Student: The target is a DNA mismatch repair protein from Microbacteriaceae, possibly just one domain of it.

Target sequence: MSAIATNATRTREPFPDVVPGLQISPAAPGLWRVTRPQGAVLGHIEQRGVGAELRFGAKRLVAGGIRSIELGEFWSSRDAAEVFR

Starting nanobody, numbered sequentially: EVQLVESGGGLVQPGGSLRLSCTASGMIFRIKIMGWYRQAPGNQRELAATILGTGRLYYADSVKGRFTISRDKNTVYLQMNSLKPEDTAVYYCHLVILTRGGEIELYWGQGTQVTVSS

Predicted starting complex, target first:
């Protein structure tokens, strides 16, 4: 099996955690949409930085989905998701 | 509706201590985040310390070991020890809640001035 090394392979990655009660799906590279069953989109989780500086921002949608409000920034993706649960 | 009542700021010499408190009142189902951000003149508002509904603690690197956040029900406390001039800022109580209707709401306090000056 060989790996294809290319910098053009920028994909929407799955959210690293399974968080009961939430559906968290890729929306763009480093961006995930957070929803609940039978509900509208609650907001997004955004990856910030890389490596040892990696952070996750949690944002709530406002104004009919046009803008977002920062809820917090976290070292762990799980903590960011827990804000919505 | 939710209201935040902040207290504990003031003027203190370097090396001194202050204790901030913030009490949330009103229709609160679940607290998800509670704590403080701070803003010095000319800077963006930044995290100082928060406590999550799970009990997890987050501190800015610049305050670790000197500040201690704790929570009792709807009141959050920030014990600030070994204060430095760089800690001078307006400290804003930060609250994120989940409502019974599933909405996530964010509230900010009015801000409490902390001044560390010799």

Tutor: Every structure and change in binding we discuss is a computed prediction, not a measurement.

Student: What happens in the first round, with the binder's Tyr58 to Asn in CDR2?

Tutor: Predicted affinity falls sharply. Tyr58 lies against the target's Phe74, Trp75 and Asp79, and hydrogen-bonds to the Trp75 backbone and to Asp79. The Asn variant cannot be placed reliably on the target. Asn can form hydrogen bonds, but probably lacks the reach and broad surface of the ring.

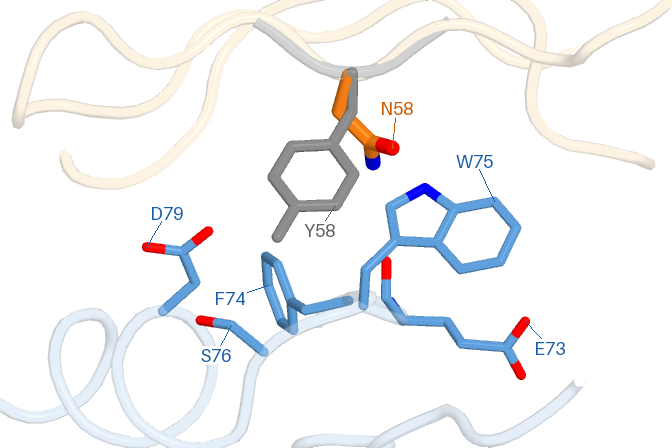
Tyr58 to Asn, overlaid on the reference pose near Phe74, Trp75 and Asp79, with the old side chain gray, the new one orange and target residues blue. Dashes in these pictures mark polar contacts in a single prediction; a bond that most other predictions lack is treated as absent in the text.

Student: And Tyr58 to Phe?

Tutor: Predicted binding is again greatly reduced, with no dependable pose. Phe keeps the ring and lacks only the hydroxyl, which suggests that the hydrogen bonds to the target's Trp75 and Asp79 matter alongside the packing. The starting design remains our reference, the best so far.

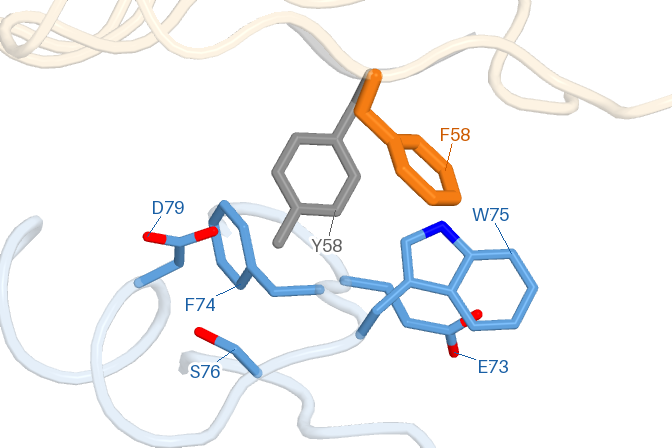
Tyr58 to Phe, overlaid on the reference pose near the target's Phe74, Trp75 and Asp79.

Student: What about Arg56 to Asn, also in CDR2?

Tutor: The modelled interface deteriorates badly. Arg56 rests against Asp79 on the target's helix and forms a salt bridge with it. The variant's placement is uncertain, but a short, neutral Asn cannot supply that charge pairing, which is the likely cost.

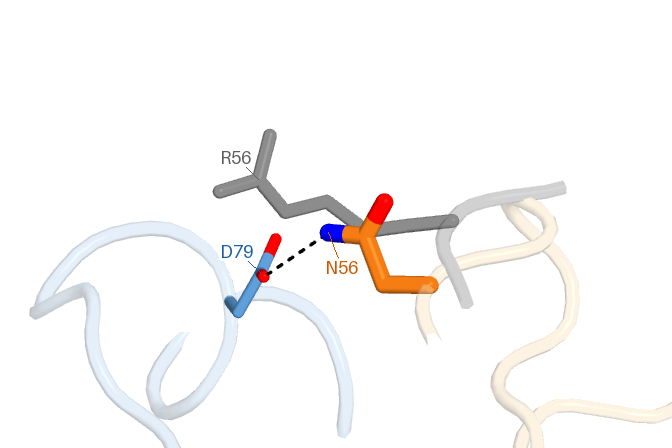
Arg56 to Asn, with the target's Asp79.

Student: How does Leu106 to Thr fare in CDR3?

Tutor: Predicted affinity drops steeply, and no trustworthy pose emerges. Leu106 only grazes Ile69, Glu70 and Leu71 on a target strand, so its contacts hardly explain so large an effect. A more polar side chain may suit this partly hydrophobic spot poorly.

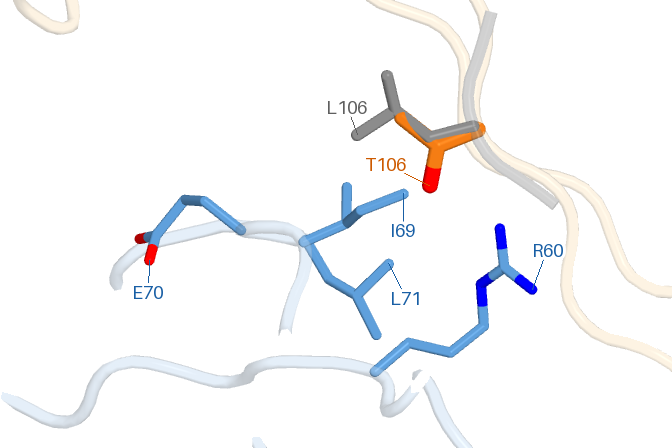
Leu106 to Thr, with the target's Arg60, Ile69, Glu70 and Leu71.

Student: What does Lys32 to Leu do in CDR1?

Tutor: It greatly reduces predicted binding. Lys32 lies along the target's Val83 and hydrogen-bonds to the backbone of Glu82 and Arg85, around the end of the helix. The variant has no reliable pose. Leu could offer hydrophobic contact, but has no amino group to donate to those backbone carbonyls.

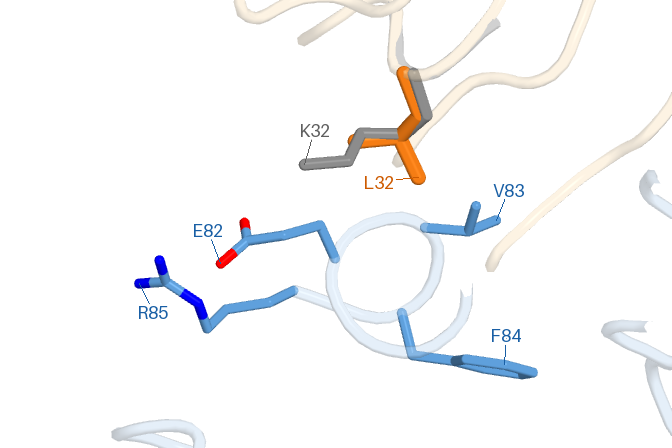
Lys32 to Leu, overlaid on the reference pose near the target's Glu82, Val83 and Arg85.

Student: And Gly102 to Tyr, in CDR3?

Tutor: Predicted binding is essentially unchanged. The Gly102 backbone hydrogen-bonds to Arg36 in a target loop, whereas Tyr rests against that arginine instead. One interaction seems to compensate for the other, and the reference keeps Gly.

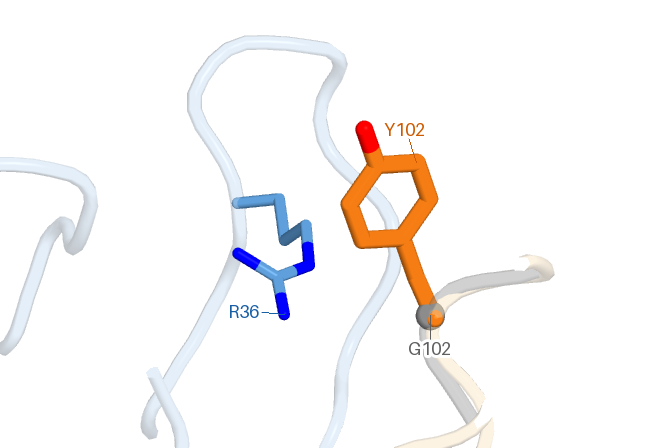
Gly102 to Tyr, with the target's Arg36.

Student: What comes of Val96 to Ile, in the same binder loop?

Tutor: There is a large fall in predicted affinity. Val96 makes a hydrophobic contact with the target's Leu71, and with Ile the complex cannot be modelled with confidence. Ile is similarly branched and just one carbon larger, so the fit may be too tight for any extra bulk.

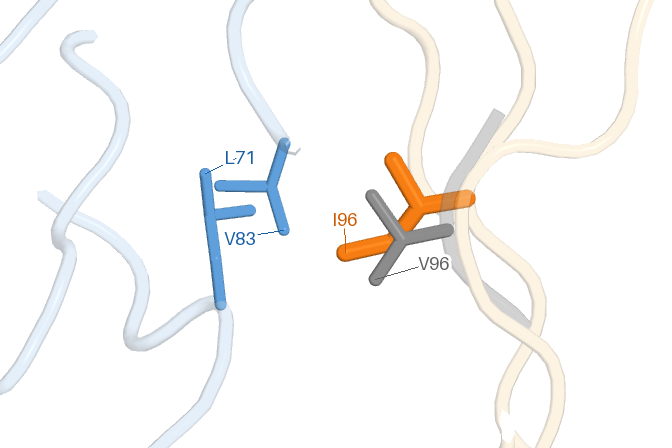
Val96 to Ile, with the target's Leu71 and Val83.

Student: How about Leu98 to Met, also in CDR3?

Tutor: Predicted affinity rises. Leu98 only brushes the target's Arg36 and Arg85, while Met settles against Phe84 and Arg85. Its longer, unbranched side chain probably reaches surface that Leu cannot, and sulfur sits well beside aromatic rings. The Met98 design becomes the reference.

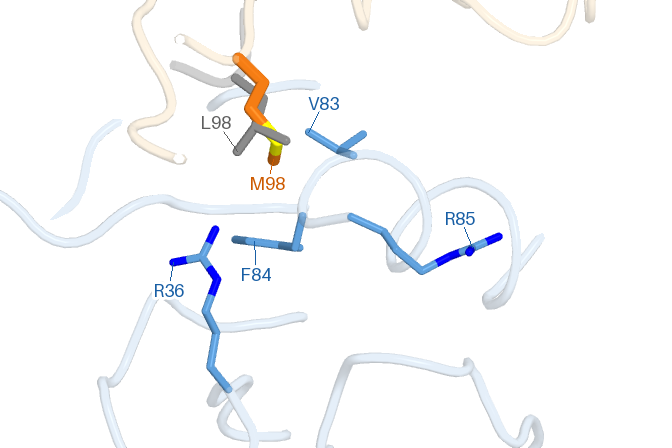
Leu98 to Met, with the target's Arg36, Phe84 and Arg85.

Student: On that reference, what does Leu106 to Asn do?

Tutor: The modelled interface deteriorates severely, leaving no credible pose. As with Thr, a polar residue replaces a leucine that makes only glancing contact with the target's Ile69, Glu70 and Leu71. Hydrophobic character may matter here more than those contacts suggest.

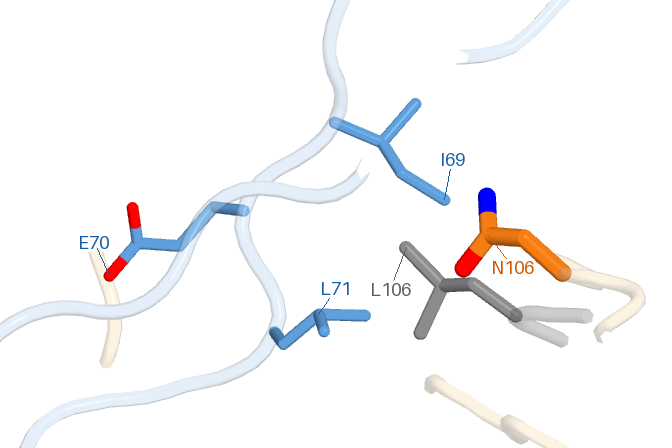
Leu106 to Asn, with the target's Ile69, Glu70 and Leu71.

Student: And Gly53 to Ser, in CDR2?

Tutor: Predicted binding is reduced. Neither residue touches the target consistently, so the contacts offer no explanation. Glycine allows backbone angles that other residues resist, and this loop may rely on that freedom.

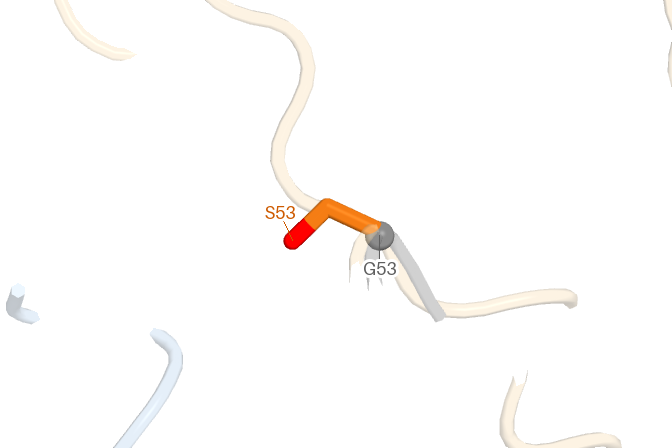
Gly53 to Ser, with no target residue close enough to be drawn.

Student: What does Arg56 to Asn give with Met98 present?

Tutor: Predicted affinity falls heavily, as before. Arg56 still forms its salt bridge with the target's Asp79 in this reference, and the Asn variant again has no reliable placement. Met98 apparently cannot make up for removing that charge.

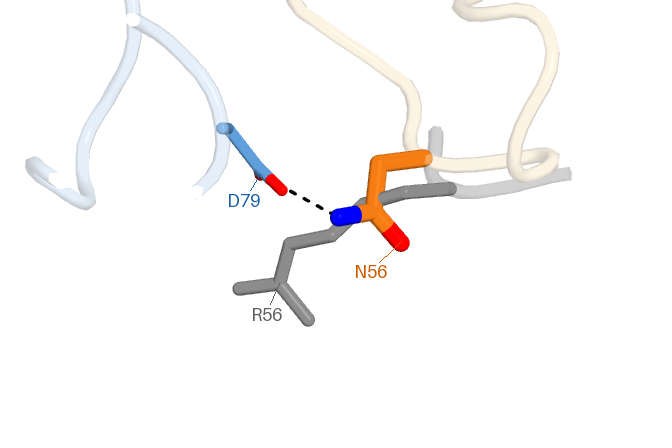
Arg56 to Asn in the Met98 design, with the target's Asp79.

Student: What about Thr54 to Ser, in CDR2?

Tutor: Predicted binding is much reduced. Thr54 sits against Glu82 on the target's helix, while the Ser variant's pose is uncertain. Ser keeps the hydroxyl but loses the methyl group, which may provide that contact or help hold the loop in shape.

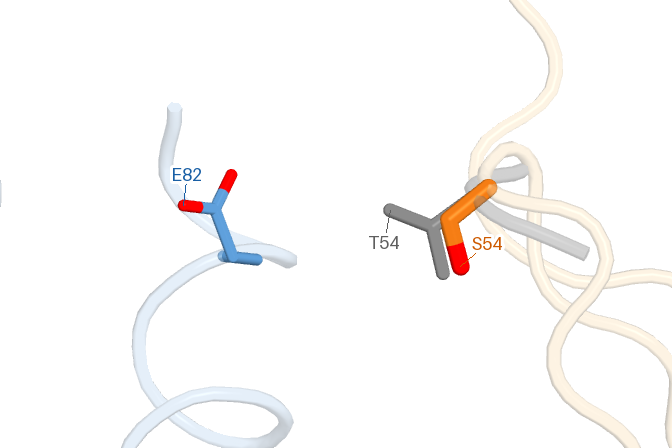
Thr54 to Ser, with the target's Glu82.

Student: How does Leu106 to Val turn out?

Tutor: Predicted affinity stays about level. Val makes firmer contact with the target's Ile69 than Leu does, but the binder's His94 loses its hydrogen bond to the target's Leu71 backbone. Those changes may cancel, and Leu stays. Since Val is shaped much like Thr, polarity looks a likelier problem than size for the earlier mutations here.

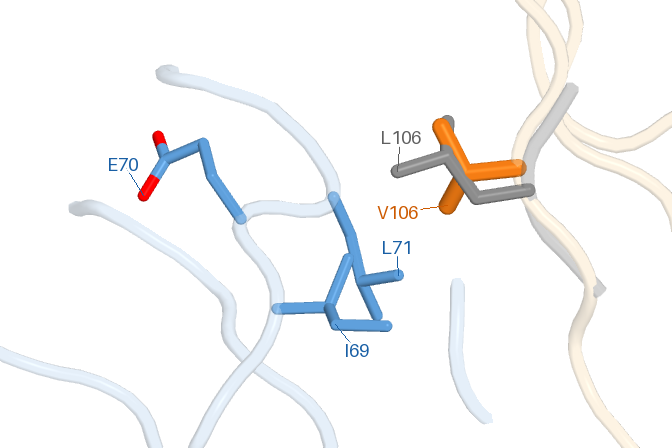
Leu106 to Val, with the target's Ile69, Glu70 and Leu71.

Student: And Lys32 to Leu on the Met98 reference?

Tutor: Once more the modelled interface deteriorates sharply, with no dependable pose. Here Lys32 forms a salt bridge with the target's Glu82, besides touching Val83 and hydrogen-bonding to the backbone of Glu82 and Arg85. Leu can supply neither the charge nor those hydrogen bonds.

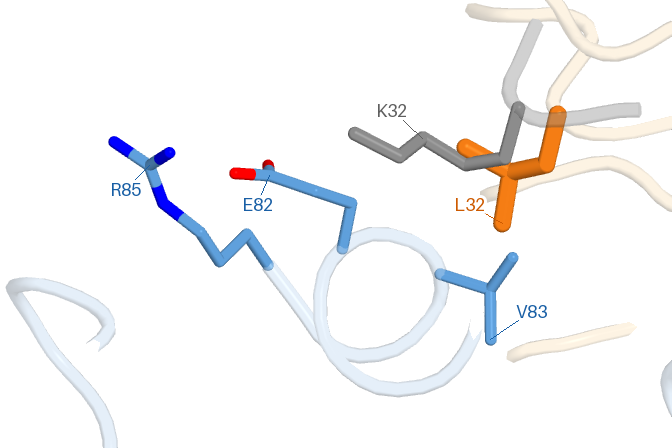
Lys32 to Leu in the Met98 design, with the target's Glu82, Val83 and Arg85.

Student: What happens with Met34 to Phe, in CDR1?

Tutor: Predicted binding is improved. Neither side chain makes lasting contact with the target, so the contacts do not explain the gain. This position usually points into a nanobody's core, where Phe might better support the neighbouring Lys32 and Ile33. The reference now carries Phe34 and Met98.

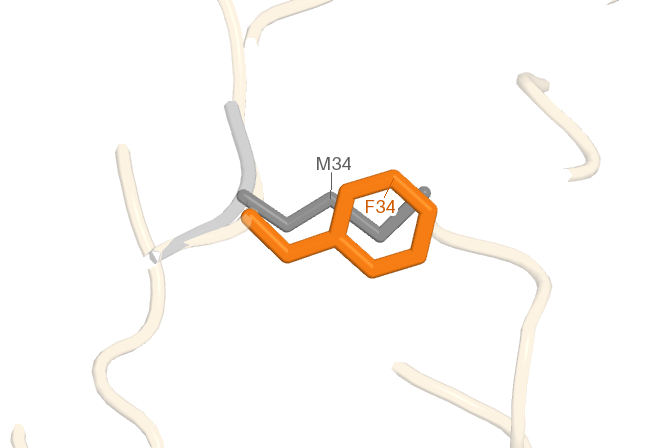
Met34 to Phe, with no target residue close enough to be drawn.

Student: From there, what does Tyr58 to Met do?

Tutor: Predicted affinity falls a long way. Met still touches the target's Phe74 and Asp79, but loses the Trp75 contact and the tyrosine's hydrogen bonds, and the pose shifts. The binder's Leu52 gains contact with the target's Glu82 and Val83. However, Lys32 loses its hold on Val83 and the Glu82 backbone, Ile33 leaves Phe74, and Arg56 comes near the target's like-charged Arg78. Tyr58 seems to help position the whole binder.

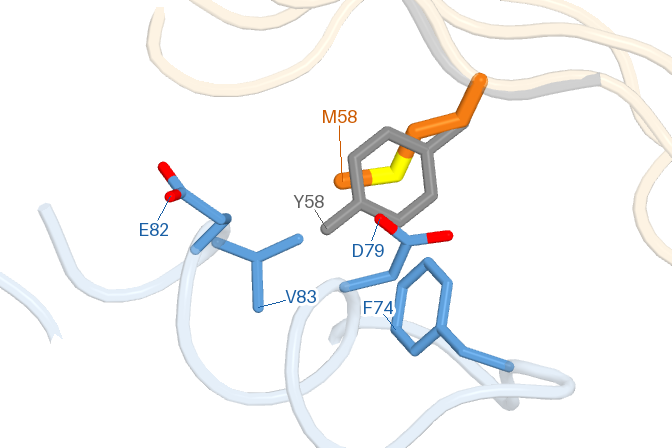
Tyr58 to Met, with the old binder overlaid on the new pose near the target's Phe74, Asp79, Glu82 and Val83.

Student: And Tyr58 to Phe on this reference?

Tutor: Predicted binding is again far weaker, and the pose is unreliable. Even with Phe34 and Met98 in the binder, the ring alone appears insufficient without the hydroxyl that bonds to the target's Asp79 and Trp75 backbone.

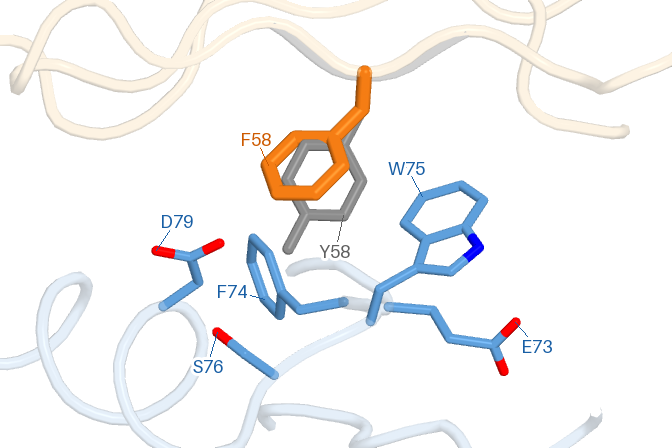
Tyr58 to Phe, overlaid on the current reference pose near the target's Phe74, Trp75 and Asp79.

Student: What about Ile33 to Leu, in CDR1?

Tutor: The modelled interface holds about steady. Both side chains nestle against the target's Phe74 and Val83, so this hydrophobic patch seems to accept either branching pattern. The reference keeps Ile.

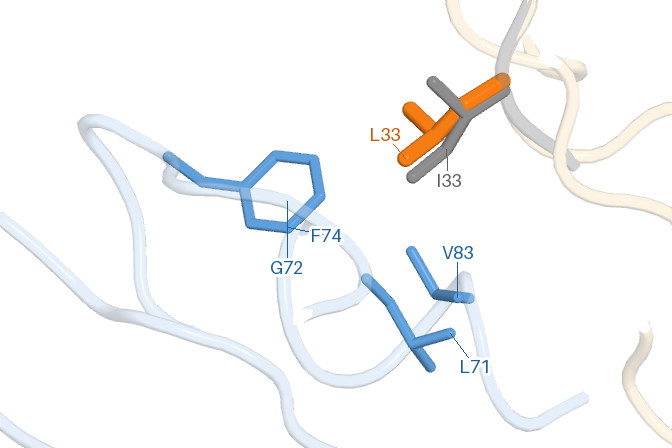
Ile33 to Leu, with the target's Leu71, Phe74 and Val83.

Student: Which design is best overall?

Tutor: The one combining Leu98 to Met with Met34 to Phe. Its predicted binding is greatly improved over the start, and its interface is modelled with confidence.

Final sequence: EVQLVESGGGLVQPGGSLRLSCTASGMIFRIKIFGWYRQAPGNQRELAATILGTGRLYYADSVKGRFTISRDKNTVYLQMNSLKPEDTAVYYCHLVIMTRGGEIELYWGQGTQVTVSS

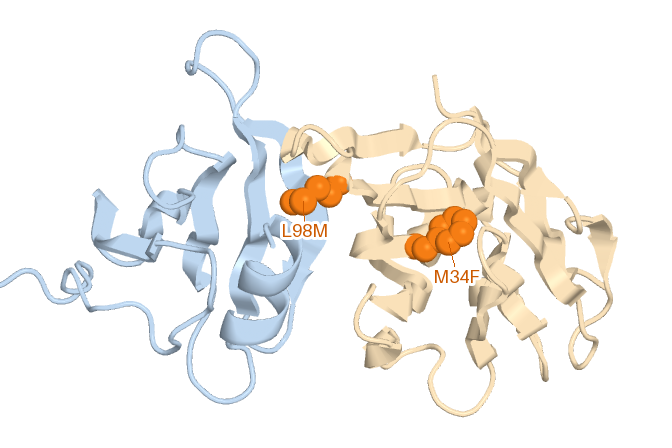
The final complex, with the target pale blue, the binder pale orange and the side chains that differ from the start as orange spheres.

Student: So what does this target want from a binder?

Tutor: The predictions favor hydrophobic cover combined with well-placed polar groups. Binder position 58 needs tyrosine, with its ring against the target's Phe74 and Trp75 and its hydroxyl bonding to Asp79 and the Trp75 backbone. Long, positive side chains suit the acidic helix: Arg56 for the target's Asp79, and Lys32 for the backbone of Glu82 and Arg85.

For packing, they favor Ile or Leu at 33 against the target's Phe74 and Val83, Thr54 against Glu82, a compact Val96 against Leu71, and a flexible Met98 reaching Phe84 and Arg85. Position 106 prefers nonpolar Leu or Val, while 102 accepts Gly or Tyr. Away from direct contact, Phe34 and Gly53 are favored. The binder's Leu47, Leu52, His94 and Ile104 also meet the target, but no round tests alternatives to them.

The changes predicted to weaken binding, and so to avoid, are replacing Tyr58, swapping Lys32 or Arg56 for shorter neutral residues, enlarging Val96, trimming Thr54, putting Ser at 53 and making 106 polar.